# Fitting a helical minibinder to a DUF4031 domain-containing protein

The surface this minibinder covers on its target, a DUF4031 domain-containing protein, combines strands, loops and one face of a helix. A tryptophan and a proline offer nonpolar surface, while histidines, arginines and lysines offer polar partners.

Target sequence: MTVYIDPPTWPGHGRMWSHLVSDVSFEELHAFAARIGCPPRAFERDHYDVPEAHYADAVRAGAKEVGSKEIVRRITAAGLRRPKGRPAPSLPASTAPSASV

Starting binder: SLSQAEYIKIIEKTAKALVENPDSDKLLDLYASQLAHLAEKFGDPQNFILLDRNRELLVSAKDATKDPDMKDFIEFIIEEGDKFADEARRNQ

This is the structural model for those sequences.
């Protein structure tokens, strides 16, 4: 088993989230995510965001429970880490993104 | 139990300590645990905007540490904080 998930302790959109990763390939990750019903837009460069309500489904499907630090270490070692490198905020909240998903 | 404001101050103290000791696994693990606990207990998006002020402390620690695993995890924490702060601003 090469798919991993951390506890749902990361907040967003009024709920708590986990990160689902593979240390083998994005193809494996996408296939696993599809099996547990993750929408494609939950994919964020190198992981799927999995809501707390579906954490047990991911574990039942075979994802190994690990801490968030180990998530990052494993995908970095596998060459799959895709950091964002956020720019400094340029304008207040009135600046709209060009596309939304 | 501690109030939300008291938790925020403790988390800021941990971030400052990490800048002073940027190779400390213990301080980074403590910081991440404290963030997770704050989020679980209070869940308030405005509190994560306030914690965004620690961003520059985390960047300093990331730049100062000589441990590549530490750099990678600090960067991950910064990314998660940025995502949350962006969401909170959109909902205001």

The 92-residue binder makes most of its contacts through its fourth helix. None of these designs has been made or tested; both structures and binding effects are predicted. Each trial mutates the best design so far, called the template, and only improvements carry forward.

## Trial 1: A36M

Binder Ala36, in helix 2, rests against target Thr9. Under A36M, the predicted interface becomes neither much stronger nor much weaker. Methionine also reaches target Trp10, to no evident benefit, so alanine stays.

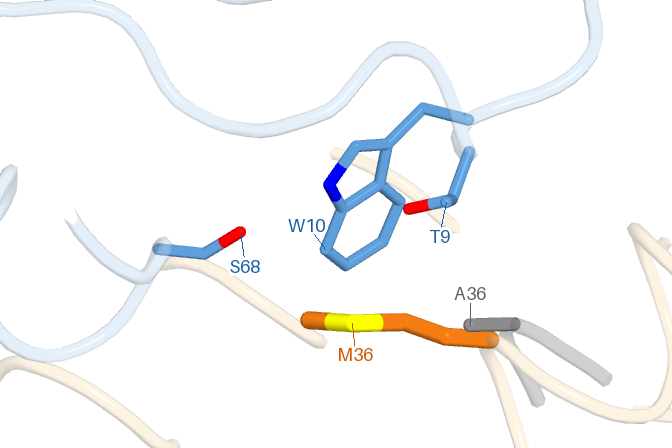
A36M beside target Thr9, Trp10 and Ser68, with the old side chain gray, the new one orange and target residues blue. Dashes in these pictures mark polar contacts in a single prediction; the text follows the consensus of the predictions, so the two can differ.

## Trial 2: E80H

Binder Glu80, in helix 4, lies against target Trp10 and hydrogen-bonds to His19. With E80H, the modelled interface is far better than the template's, and this design becomes the new template.

The binder shifts, and His80 touches both Trp10 and Pro11 while hydrogen-bonding to the Pro11 backbone. A ring that can donate a hydrogen bond probably suits this partly nonpolar spot better than a carboxylate. Binder Lys83 also gains a salt bridge to target Glu44.

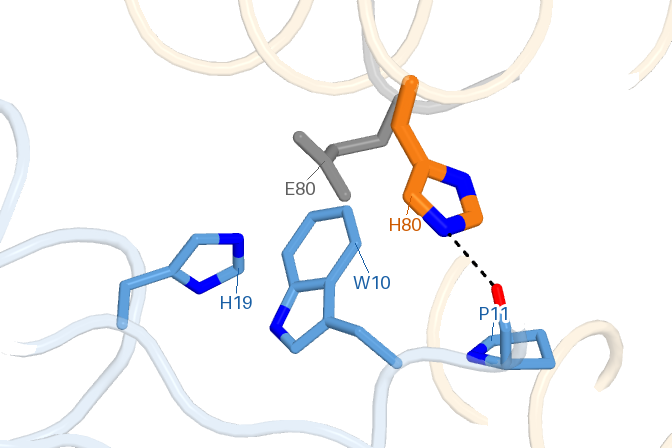
E80H with target Trp10, Pro11 and His19.

## Trial 3: F76Y+F84P

In helix 4, binder Phe76 nestles among target Trp10, His19, Val72 and Arg81, while Phe84 covers target Gly12 and His13. The computed effect of F76Y+F84P is strongly unfavorable for binding.

No reliable binding arrangement emerges. Proline may disrupt the helix, or tyrosine's hydroxyl may fit poorly, but the two effects cannot be separated.

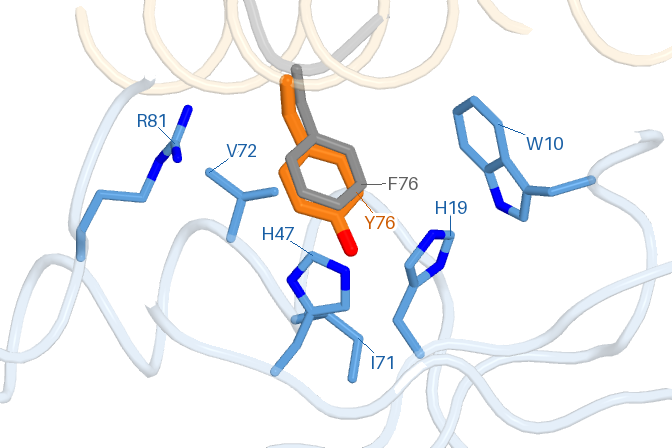
F76Y among target Trp10, His19, Val72 and Arg81.

## Trial 4: A36M

Binder Ala36 still touches target Thr9, but the template now carries His80. On this prediction, A36M would make binding much weaker.

Methionine again reaches Trp10, but binder Ile77 loses that tryptophan, and His80 trades target Pro11 for His19. The larger side chain seems to disturb the arrangement that His80 established.

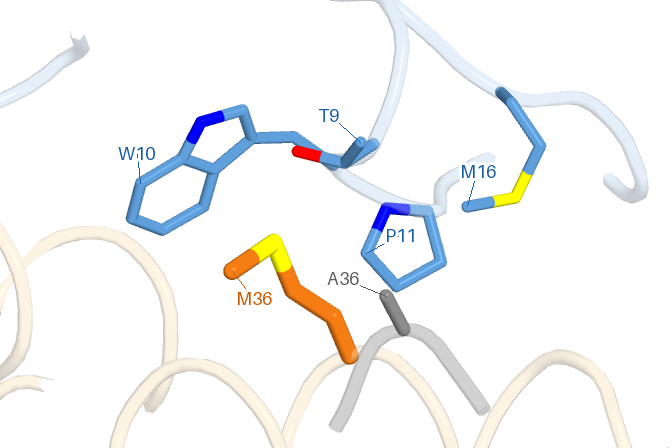
A36M with target Thr9, Trp10, Pro11 and Met16.

## Trial 5: D69G

Binder Asp69, early in helix 4, leans on target Arg73. With D69G, predicted binding holds roughly steady. Glycine makes no lasting target contact, suggesting that this one contributes little here. The template keeps aspartate.

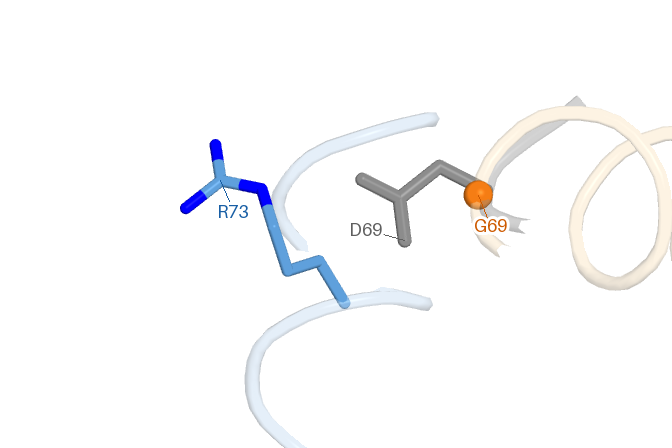
D69G near target Arg73.

## Trial 6: H80A

Binder His80 contacts target Trp10 and Pro11 and bonds to the latter's backbone. Once H80A is in the sequence, affinity is expected to be much lower.

Alanine retains only Trp10, which binder Phe73 and Ile77 both lose. Histidine therefore appears to contribute more than the removal of glutamate's charge.

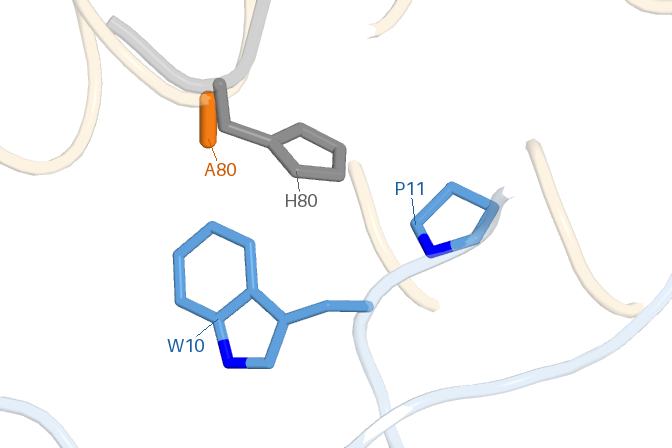
H80A with target Trp10 and Pro11.

## Trial 7: D69A+E79D

Binder Asp69 touches target Arg73. Binder Glu79, also in helix 4, forms salt bridges with target Arg45 and Arg81, lies against Pro83 and Lys84, and bonds to the Lys84 backbone. Under D69A+E79D, the predicted interface becomes weaker.

Ala69 leaves Arg73, while Asp79 keeps its polar partners but loses Pro83. The pose shifts, and His80 no longer packs against Pro11. The shorter acid may pull the helix out of place, though neither mutation is tested alone.

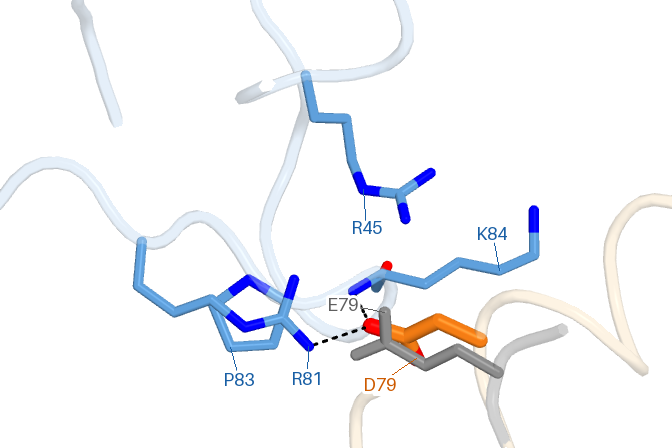
E79D with target Arg45, Arg81, Pro83 and Lys84.

## Trial 8: F84V

Binder Phe84 lies over target Gly12 and His13. The modelled interface with F84V is worse than the template's. Valine only grazes Pro11 and Gly12, and binder Phe48 loses Pro11. A short, branched side chain probably cannot cover this surface as a flat ring does.

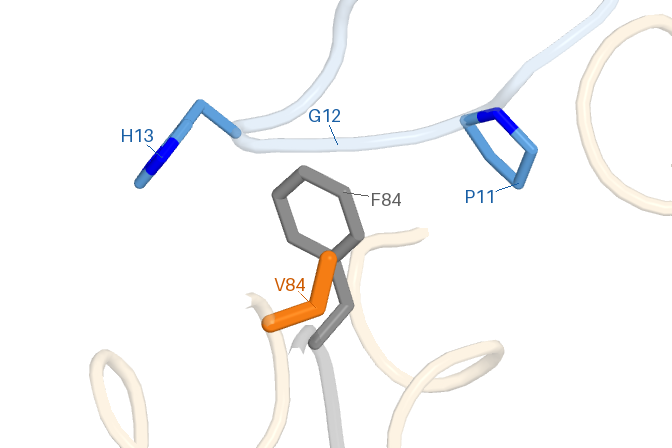
F84V with target Pro11, Gly12 and His13.

## Trial 9: L30I+D72N

Binder Leu30, in helix 2, has no consistent target contact, and Asp72, in helix 4, just brushes target Val72 and Thr76. The computed effect of L30I+D72N is favorable for binding, and both mutations join the template.

Contacts at these positions stay the same. Elsewhere, binder Asp67 gains a salt bridge to target Lys69, Phe76 reaches target His47, and Ala36 eases away from Thr9. Removing a charge beside a valine may help, as may internal repacking, but neither mutation can take sole credit.

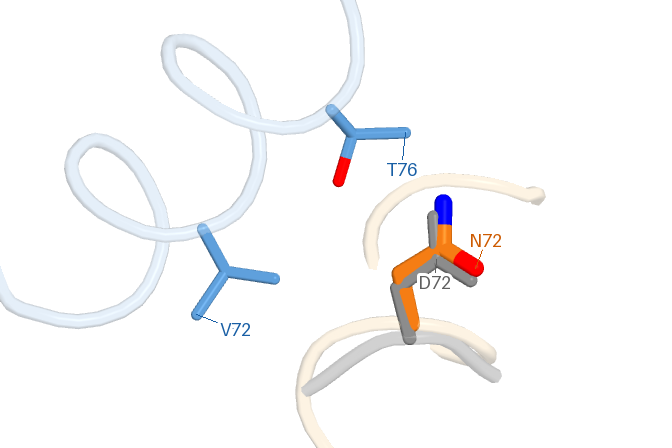
D72N near target Val72 and Thr76.

## Trial 10: A36M+G43A

Binder Ala36 now only skims target Thr9 and Met16, and Gly43, in a binder loop, has no stable target partner. On this prediction, A36M+G43A would make little difference to binding, so neither is kept. Methionine settles against Thr9 and Met16, and binder Arg55 meets target Arg86, perhaps offsetting Phe76's loss of His47.

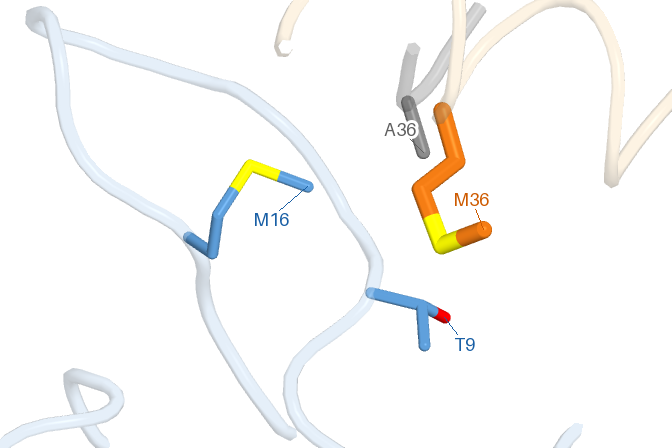
A36M with target Thr9 and Met16.

## Trial 11: E87D

Binder Glu87, late in helix 4, touches and hydrogen-bonds to target His13. With E87D, predicted binding deteriorates sharply. Aspartate keeps the charge but, one carbon shorter, hardly reaches His13, so length seems to matter. The Asp67 bridge to target Lys69 also disappears.

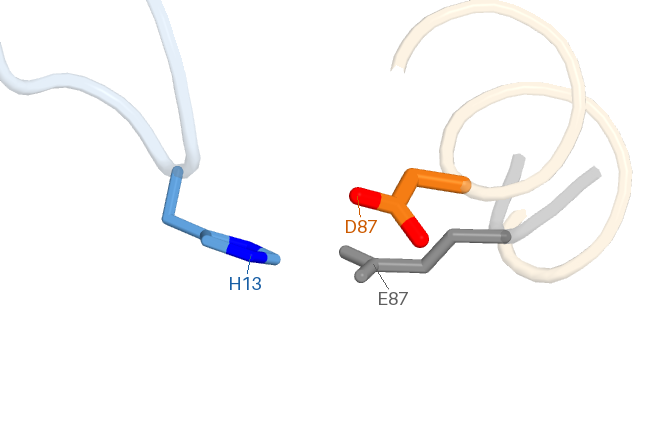
E87D beside target His13.

## Trial 12: A36M

Binder Ala36, lightly touching target Thr9 and Met16, now changes without G43A. Once A36M is in the sequence, expected affinity is much lower.

Methionine meets Thr9 and Trp10, the pose shifts, binder Phe73 loses Trp10, and His80 picks up target His19. As in trial 4, crowding Trp10 appears costly when His80 is present. G43A seems to offset this in trial 10, though it makes no contact that explains how.

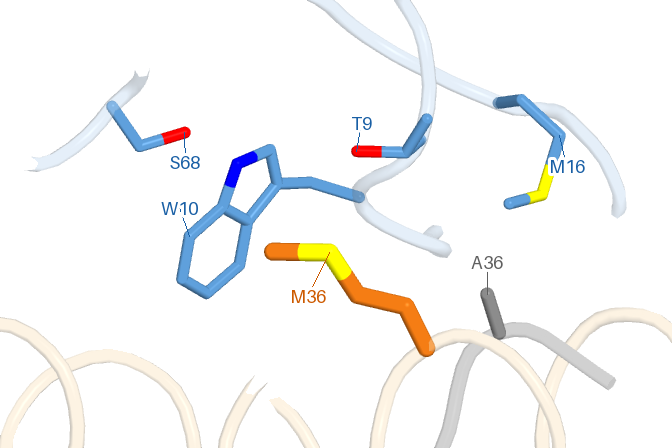
A36M with target Thr9, Trp10, Met16 and Ser68.

## Trial 13: P22S

Binder Pro22 sits in a loop without lasting target contact. Under P22S, the predicted interface becomes much weaker.

Serine does not engage the target either, yet Asp67 loses its bridge, and Phe76 and His80 lose packing against target Arg81 and Pro11, respectively. Proline's rigidity may support the binder's shape; local contacts offer no explanation.

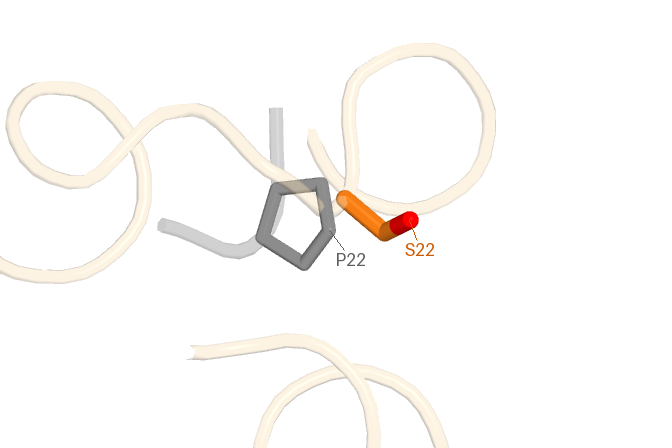
P22S, with the old binder overlaid on the new pose and no target residue close enough to draw.

## Trial 14: F76E

Binder Phe76 sits among target Trp10, His19, His47, Val72 and Arg81. The modelled interface with F76E is far worse than the template's.

In a shifted pose, glutamate keeps Val72, pairs with Arg81 and touches target Ser100 and Val101, but abandons the aromatic residues. Binder Glu79 loses its Arg81 bridge, and Lys83 its bridge to target Asp49. New polar contacts apparently cannot replace the ring's packing.

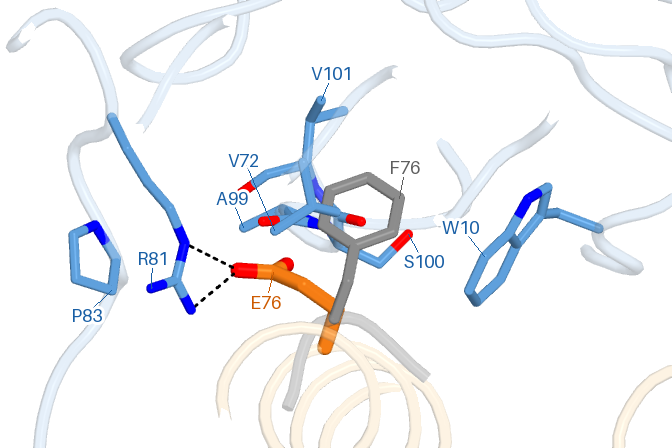
F76E with target Trp10, Val72, Arg81, Ser100 and Val101.

## Trial 15: P22S+A36M

Binder Pro22 lies away from the interface, while Ala36 grazes target Thr9 and Met16. The computed effect of P22S+A36M is strongly unfavorable for binding.

Neither new residue holds a target contact. The binder shifts, its Asp25 losing target Lys69 and its Ala39 and Phe48 losing Pro11. Each mutation is damaging alone on this template, so both may contribute.

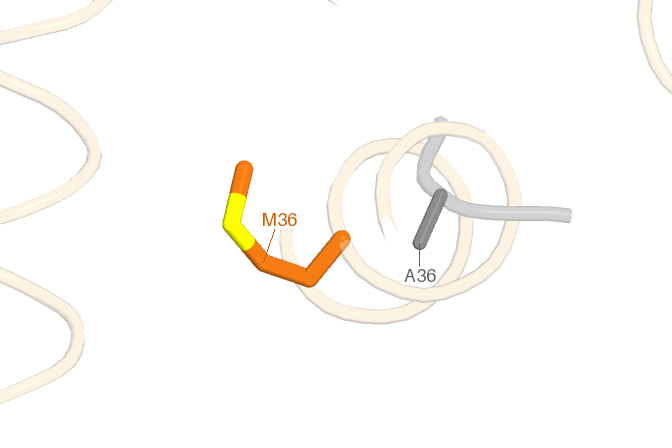
A36M, with the old binder overlaid on the new pose and no target residue close enough to draw.

## Trial 16: D69E

In this template, binder Asp69 touches target Arg73 and forms a salt bridge with it. On this prediction, D69E would make binding weaker.

Glutamate touches Arg73 without the bridge, target Lys69 swaps binder Asp67 for Asp29, and Phe76 loses His47. Since glycine is tolerated on an earlier template, the extra length may matter more than the missing bridge.

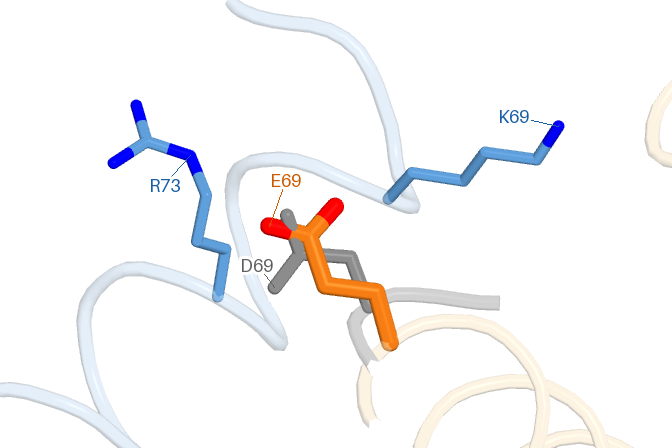
D69E with target Lys69 and Arg73.

## What this target wants from a binder

The best design carries L30I+D72N+E80H and is predicted to bind far better than the starting binder, with a confidently modelled interface.

Final binder: SLSQAEYIKIIEKTAKALVENPDSDKLLDIYASQLAHLAEKFGDPQNFILLDRNRELLVSAKDATKDPDMKNFIEFIIEHGDKFADEARRNQ

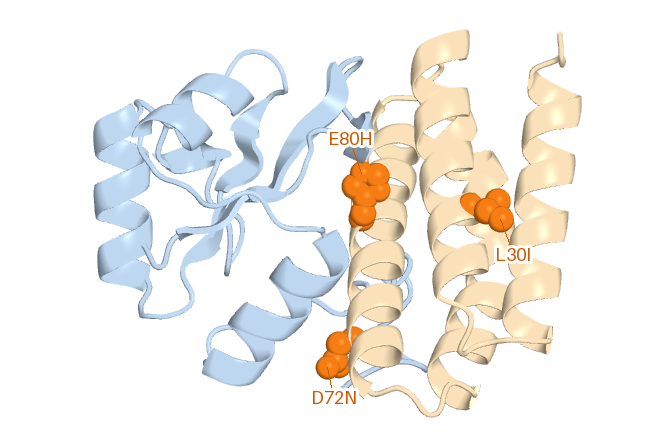
The final complex, with the target pale blue, the binder pale orange and side chains that differ from the start as orange spheres.

The predictions favor an interface built on binder helix 4. Phenylalanine at 76 fills the space beside target Trp10, supported by binder Phe73 and Ile77. Histidine at 80 combines ring packing with a hydrogen bond to the target's Pro11 backbone. Phenylalanine at 84 covers target Gly12 and His13, and glutamate at 87 has the reach to bond with His13.

Around this center, the favored design matches charges: binder Glu79 with target Arg45 and Arg81, binder Lys83 with target Glu44 and Asp49, and binder aspartates with target Lys69, Arg73 and Arg86. Ile30 and Asn72 are favored as a pair.

The predictions argue against an acid at binder position 76, alanine or glutamate at 80, shorter side chains at 84 and 87, and a longer acid at 69. Methionine at 36 is neutral at best, and Pro22 is worth keeping even though it sits away from the target.